Minibinder variants against the transcriptional repressor NrdR

Target, NrdR from Bacteria candidate phyla: MLCPYCAFDESNVLESRDSEDGKATRRRRECLKCKKRFTTYERVGNIELKIIKKDGRVQDYNREKLEKCFEKACWKLTKDERSKLIDEIEMKLLNWKSVEIPSREIGLMVMDKLKNIDQVAYIRFATVYLDVKNVGDFEKIIKNLKMTANPSLKKVRLKN

Starting binder: MSEEEKQRLLERHKAMAYRIMRIFGRKQFFDEIARLDAEGVERMVLGILQEHRRVLGDFVLNL

This is the structural model for those sequences.
Amino acid sequence: MLCPYCAFDESNVLESRDSEDGKATRRRRECLKCKKRFTTYERVGNIELKIIKKDGRVQDYNREKLEKCFEKACWKLTKDERSKLIDEIEMKLLNWKSVEIPSREIGLMVMDKLKNIDQVAYIRFATVYLDVKNVGDFEKIIKNLKMTANPSLKKVRLKN
Amino acid sequence: MSEEEKQRLLERHKAMAYRIMRIFGRKQFFDEIARLDAEGVERMVLGILQEHRRVLGDFVLNL
């Protein structure tokens, strides 16, 4: 960590504690060269992941794209509920084993979250993502959802 | 295939088509489904899925 006064890159940590909101670790540091003291905050980093599209194009990860996707698919979830799901997906992306991820892996993460939270949204997403072309493919999605979803969410609201 | 089997398959297709129309908010097509044969039901379902793909596809496929 570079000292903000002299740019020397080594310091002692004198104390650490969580910030008031619990989202950062506050550290009091003393520069080993100039001995001046300064405070740093350690937070979860930004996602620096590259997305590899099906056609081979490479794009930066963009949370806004994921937000719009959930907004269009999840009609009955509140904005806060959708944001929580996206935060959980972003945690998996921060821990991704490579600097690059195929876009299909993000799609699978979305489907995994929707399966147990909003089954209608899951179906809407899956019909596009899996390129459902006929009634038979659609039946398979419904059957798989009933076999693998949370029992309290197995009922799809189809009577309305 | 017997006529009974053909009719049972058609009724399965229609039951699923009604589900699809509910899921995508297209209940106005229920009366049309009742009058269709199996190929007509399939074409209608494909049309709804294609329209949904047009609306949602930019967001899902561009992740």
């Amino acid at each position: 960590m570079l000292c903000p006064y002299c740019a020397f890159d080594e310091s002692n940590v004198l104390e650490s504690r969580d910030s008031e909101d619990g989202k950062a670790t506050r550290r009091r540091r003393e520069c080993l060269k100039c001995k001046k003291r300064f405070t740093t905050y350690e937070r979860v980093g930004n996602i620096e992941l590259k997305i590899i599209k099906k056609d081979g194009r490479v794009q930066d990860y963009n949370r806004e794209k994921l937000e719009k996707c959930f907004e269009k698919a999840c009609w009955k979830l509140t904005k806060d509920e959708r944001s929580k799901l996206i935060d959980e997906i972003e945690m998996k992306l921060l821990n991704w084993k490579s600097v690059e991820i195929p876009s299909r892996e993000i799609g699978l993460m979305v489907m995994d979250k929707l399966k147990n939270i909003d089954q209608v949204a899951y179906i809407r997403f899956a019909t596009v993502y899996l390129d459902v072309k006929n009634v038979g493919d659609f039946e398979k999605i419904i059957k798989n959802l009933k076999m693998t979803a949370n029992p309290s969410l197995k009922k799809v609201r189809l009577k309305n | 295939m017997s006529e009974e089997e053909k009719q049972r398959l058609l009724e399965r297709h229609k039951a699923m088509a009604y589900r699809i129309m509910r899921i995508f908010g297209r209940k106005q097509f229920f009366d049309e489904i009742a009058r269709l044969d199996a190929e007509g039901v399939e074409r209608m379902v494909l049309g709804i899925l294609q329209e949904h793909r047009r609306v949602l596809g930019d967001f899902v496929l561009n992740l």

All structures and binding outcomes described here were computed rather than measured.

1. Introducing Ile23 to Trp, Glu42 to Gln and Val60 to Ala left predicted affinity about level with the parent (the best design so far, here the starting binder). Trp23 kept target Ile123 and Arg124 but traded Phe138 and Leu158 for Val120 and Ile142, while Gln42 gained a hydrogen bond to the backbone of target Val135. The smaller Ala60 held on to target Val128 but lost Phe125 and Tyr129. Gains and losses may have cancelled, and the parent was kept.

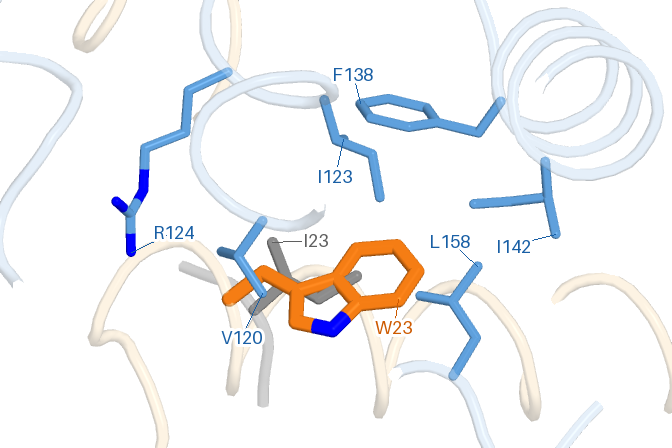
Ile23 to Trp, with the old side chain gray, the new one orange and target residues, including Val120, Ile123, Phe138 and Ile142, blue. Only one of the repeated predictions is pictured each time, with dashes for its possible hydrogen bonds; the description keeps to bonds found in a majority of the models.

2. In a word, the prediction for Arg12 to Leu with Phe59 to Gly was worse. The design could not be placed reliably on the target and was dropped. In the parent, Arg12 had no stable partner, whereas Phe59 lay against target Lys68, Cys69 and Lys72. Glycine has no side chain to pack and tends to destabilize helices, a plausible cause, although neither replacement was tested alone.

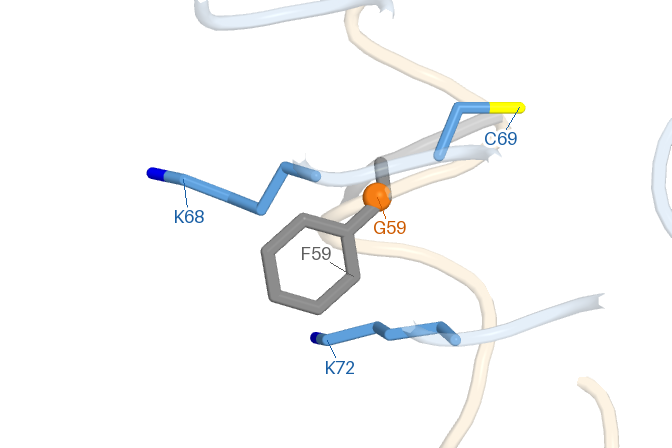
Phe59 to Gly, beside target Lys68, Cys69 and Lys72.

3. With Leu56 to Val and Phe59 to Val, binding was expected to increase relative to the parent. Both sat in the binder's third helix. Val59 still covered target Lys68, Cys69 and Lys72, while Val56 only grazed target Lys72 and Val128, where leucine had packed. Binder Arg53 also settled against target Val128. Smaller side chains may have let the helix seat more comfortably, and both replacements were carried forward.

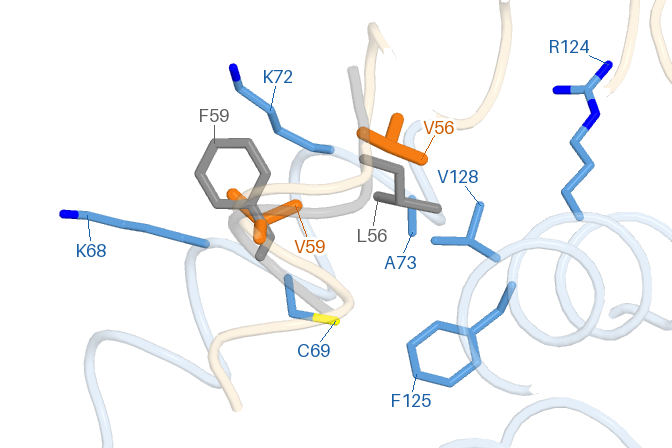
Leu56 to Val and Phe59 to Val, with target residues including Lys68, Cys69, Lys72 and Val128.

4. The design with Glu42 to Phe and Arg53 to Val was predicted to bind far less avidly than the parent. No dependable model of the complex emerged, and it was set aside. Glu42 had rested on target Val135, and Arg53 had packed against target Val128, formed a salt bridge with Asp131 and hydrogen-bonded to the Val132 backbone. Valine could make neither polar bond, but the bulky Phe42 could equally have caused the decline.

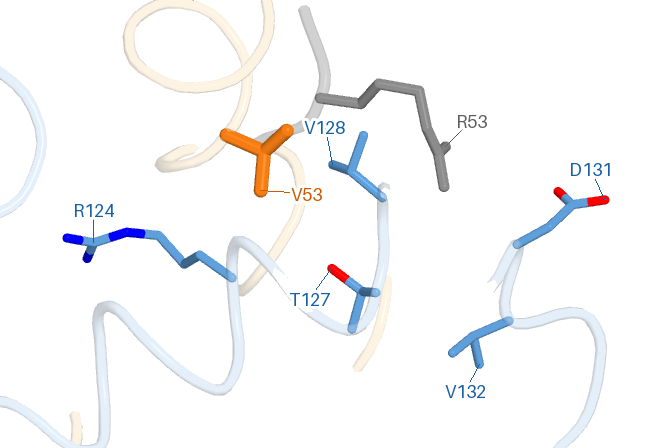
Arg53 to Val, with target residues including Val128, Asp131 and Val132.

5. When Lys27 to Glu was modeled, the binder performed like the parent, which was retained. Neither side chain made lasting contact with the target from this position in the second helix, which probably explains why reversing the charge mattered so little.

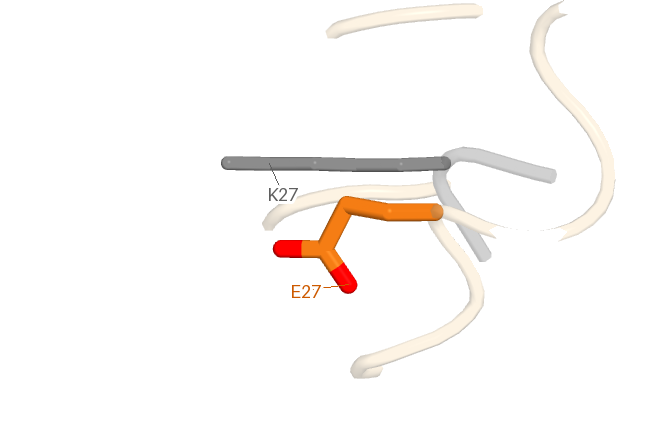
Lys27 to Glu, with no target residue near enough to draw.

6. The modeled complex suggested that Asn62 to Asp did not appreciably change binding. Near the binder's C-terminus, Asp62 kept the backbone hydrogen bond to target Lys53, added one to Lys65 and formed salt bridges with both lysines. Charge pairs often barely repay the cost of shedding water, which may have been the case here. The replacement was not adopted.

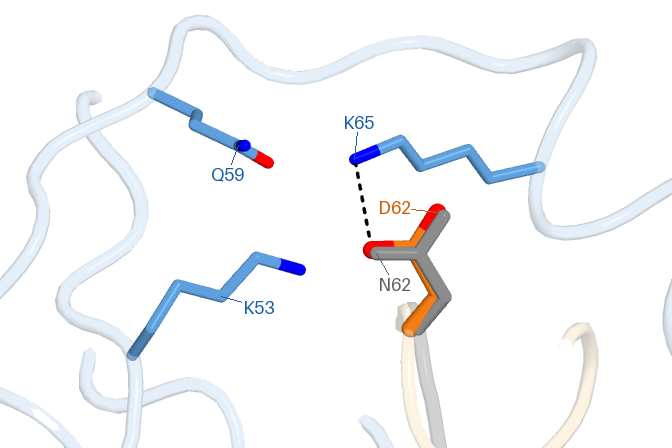
Asn62 to Asp, beside target Lys53, Gln59 and Lys65.

7. Introducing Leu49 to Val, Val59 to Glu and Val60 to His greatly decreased predicted affinity. Val49 exchanged target Thr127 and Val132 for Phe138, and Glu59 left target Lys68, Cys69 and Lys72, merely brushing Lys65. His60 met target Cys69 in place of Phe125, Val128 and Tyr129, while binder Leu63 lost its hold on target Lys53 and Phe125. Polar side chains at 59 and 60 probably unseated this hydrophobic end of the binder, though their effects were not isolated. The parent stood.

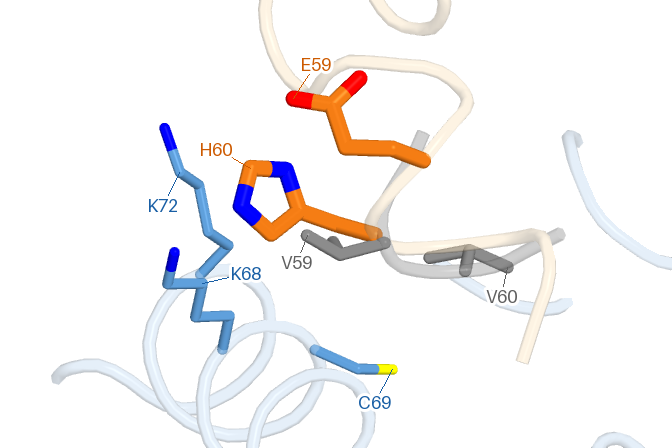
Val59 to Glu and Val60 to His near target Lys68, Cys69 and Lys72, with the old binder laid onto the new pose.

8. The computed effect of Leu36 to Met was, in a word, neutral. Neither hydrophobic side chain engaged the target steadily from this binder loop, so there was presumably little to gain or lose. Leu36 stayed.

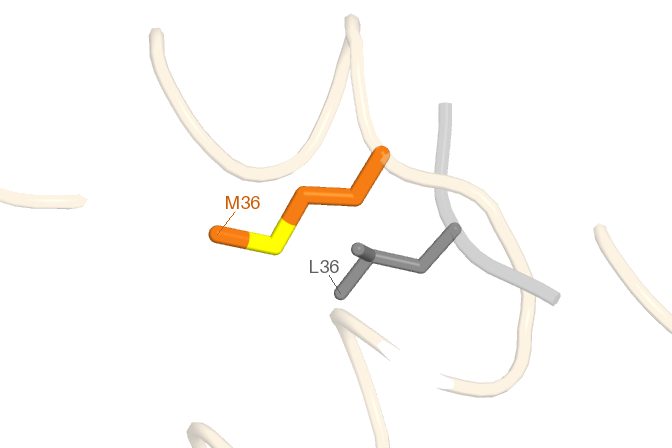
Leu36 to Met, with no target residue within drawing range.

9. Once Phe24 to Thr, Val56 to Trp and Val60 to Pro were made, binding was expected to fall far below the parent's. The design had no trustworthy bound arrangement and was discarded. In the parent, Phe24 had leaned on target Arg124 and Thr127, Val56 had skimmed Lys72 and Val128, and Val60 had nestled against Phe125, Val128 and Tyr129. Loss of the aromatic ring, crowding by tryptophan and distortion of the helix by proline were all possible causes.

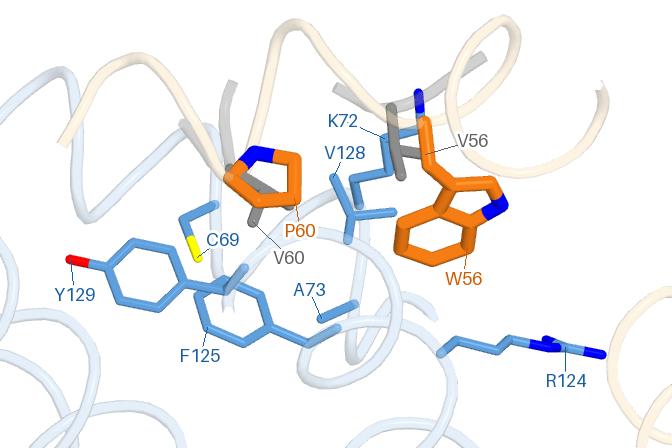
Val56 to Trp and Val60 to Pro, with target residues including Lys72, Phe125, Val128 and Tyr129.

10. The design with Ile20 to Ser and Gly25 to Tyr was predicted to bind less avidly than the parent. The binder shifted, with Ser20 in its first helix touching target Ile142 instead of Phe138. Tyr25 found no stable partner, whereas the loop glycine had lightly touched target Arg124. Binder His13 and Met16 also lost target Val135, and Ile23 lost target Ile123. Either a poorer hydrophobic anchor or a stiffer loop could have displaced the helix. Neither replacement was kept.

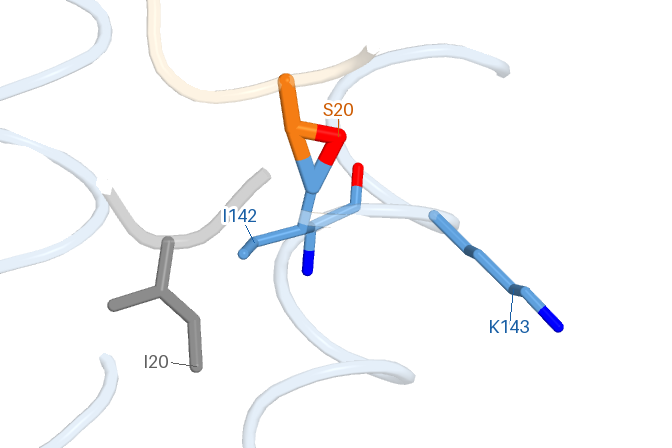
Ile20 to Ser near target Ile142 and Lys143, with the old binder laid onto the new pose.

11. Modeled with Ile20 to Tyr and Ala34 to Asp, the binder underperformed the parent by a wide margin. Tyr20 met target Phe138 as isoleucine had, and position 34 stayed out of the interface. Binder His13 lost target Val135 and Leu49 lost target Val132, while Phe24 gained target Phe138. These modest changes did not explain so large a drop. The parent remained.

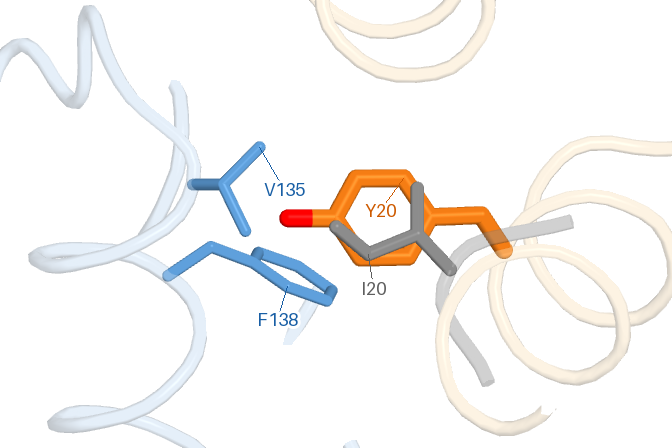
Ile20 to Tyr, beside target Val135 and Phe138.

12. The modeled complex suggested that His52 to Asn, Arg53 to Leu and Leu61 to Asp together tightened binding. His52 had bonded to the backbone of target Arg124, whereas Asn52 hydrogen-bonded to both Arg124 and Thr127. Leu53 gave up the salt bridge to target Asp131 and only grazed Val128, and Asp61 left Val128 for a faint contact with target Lys53. Binder Met16, Arg19 and Ile20 all gained target Ile142. The new bonds and packing may have outweighed the losses, and this design became the parent.

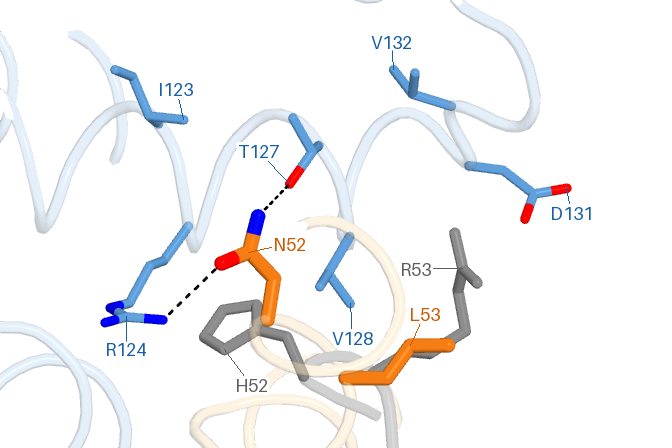
His52 to Asn and Arg53 to Leu, with target residues including Arg124, Thr127, Val128 and Asp131.

13. Introducing Ile20 to Tyr alone decreased predicted affinity. Tyr20 kept isoleucine's partners, target Phe138 and Ile142, and added Ile123, so lost contacts were not the explanation. A large ring tipped with a hydroxyl may have suited this hydrophobic patch less well than a compact aliphatic group, consistent with design 11. Ile20 was retained.

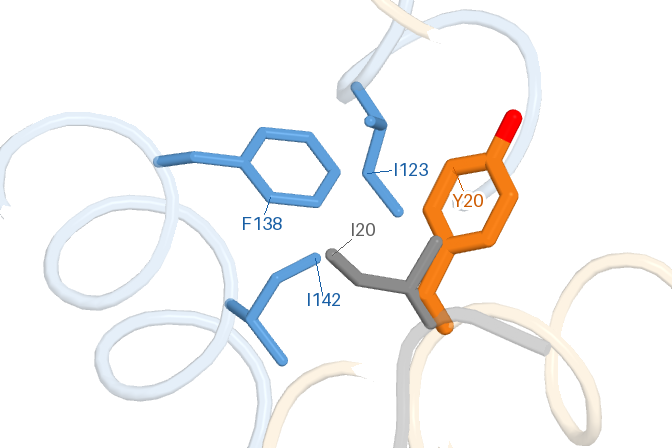
Ile20 to Tyr, beside target Ile123, Phe138 and Ile142.

14. Put briefly, the prediction for Met16 to Glu, Arg19 to Met and Leu49 to Thr was far worse. The binder's placement became uncertain, and the design was dropped. In the parent, Met16 had covered target Phe138, Glu139 and Ile142, Arg19 had touched Ile142, and Leu49 had reached Thr127, Val132, Lys133 and Phe138. Glu16 may have been repelled by target Glu139, and both it and Thr49 would have brought polar groups to a largely nonpolar surface.

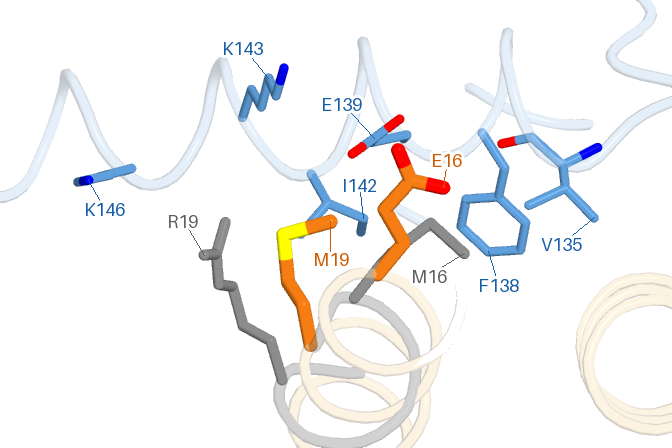
Met16 to Glu and Arg19 to Met near target Phe138, Glu139, Ile142 and Lys146, with the variant laid onto the earlier design's pose.

15. With Asp61 to Leu, binding was expected to increase relative to the parent. Aspartate had scarcely reached target Lys53, whereas the restored leucine packed against target Val128, which binder Val56 no longer touched. A nonpolar, helix-favoring side chain probably made the better neighbor for that target valine. The replacement was carried forward.

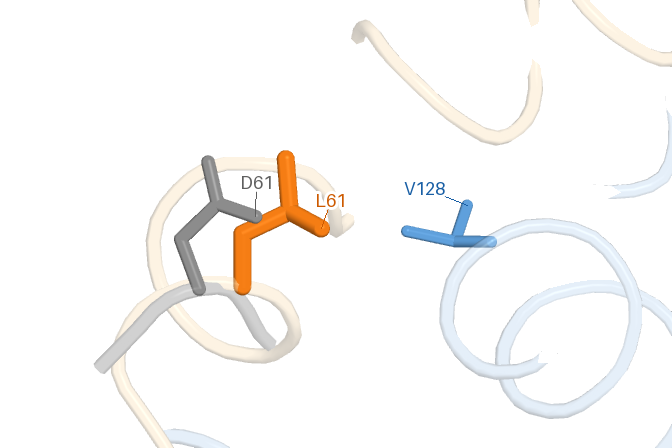
Asp61 to Leu, beside target Val128.

16. The design with Leu49 to Ala was predicted to bind about as well as the parent. Ala49 kept target Phe138 but lost Thr127, Val132 and Lys133. Nearby, binder Leu46 gained target Asn134 and Val45 lost target Val135. Leucine's longer reach apparently contributed little, but the parent was left unchanged.

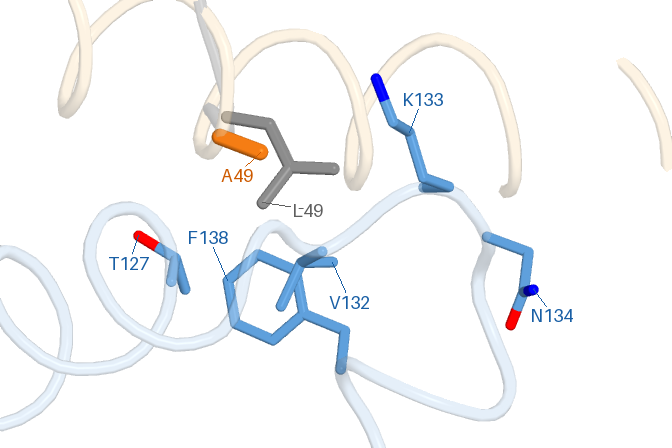
Leu49 to Ala, with target residues including Thr127, Val132, Lys133 and Phe138.

17. When Leu49 to Val and Val60 to Tyr were modeled, the binder fell far short of the parent. Val49 retained target Val132 and Phe138, but Tyr60 lay against target Cys69 instead of Phe125, Val128 and Tyr129. The binder shifted, losing its Arg12 salt bridge to target Glu139 and its Arg19 hydrogen bond to the target Ile142 backbone. Since position 49 had tolerated alanine, an oversized Tyr60 was the likelier cause, though it was not tested alone. Neither replacement was kept.

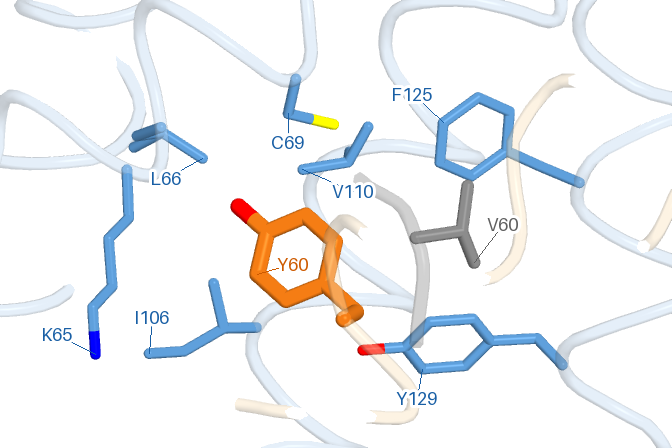
Val60 to Tyr, with target residues including Leu66, Cys69, Phe125 and Tyr129.

Design 15 was the best overall, with a confidently modeled interface and far better predicted binding than the start. It carried His52 to Asn, Arg53 to Leu, Leu56 to Val and Phe59 to Val.

Final binder: MSEEEKQRLLERHKAMAYRIMRIFGRKQFFDEIARLDAEGVERMVLGILQENLRVVGDVVLNL

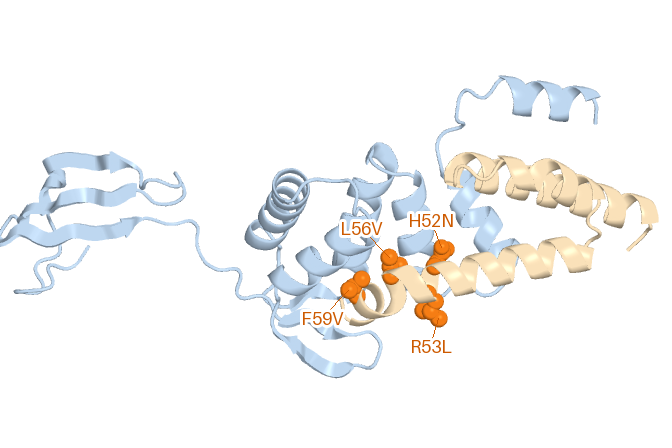
The whole final complex, with the target pale blue, the binder pale orange and side chains that differ from the start as orange spheres.

The predictions favored aliphatic side chains at the end of the binder's third helix: Val56 and Val59 against the target helix bearing Cys69 and Lys72, Val60 against target Phe125, Val128 and Tyr129, and Leu61 against target Val128. Among these, only the preference for leucine over aspartate at 61 was isolated. Earlier in the helix, they favored the small polar Asn52, bonded to target Arg124 and Thr127, in combination with Leu53. In the first helix, binder Met16, Ile20, Ile23 and Phe24 together supplied hydrophobic cover for target Val120, Ile123, Phe138 and Ile142.

The predictions disfavored tyrosine at binder position 20. Combined replacements also argued, less directly, against serine at 20, glutamate at 16, glycine or glutamate at 59, and histidine, proline or tyrosine at 60. Trimming Leu49 to alanine, adding salt bridges at 62 and altering positions 27 and 36 made little computed difference. Overall, well-fitted nonpolar side chains appeared to suit this target better than added bulk or charge.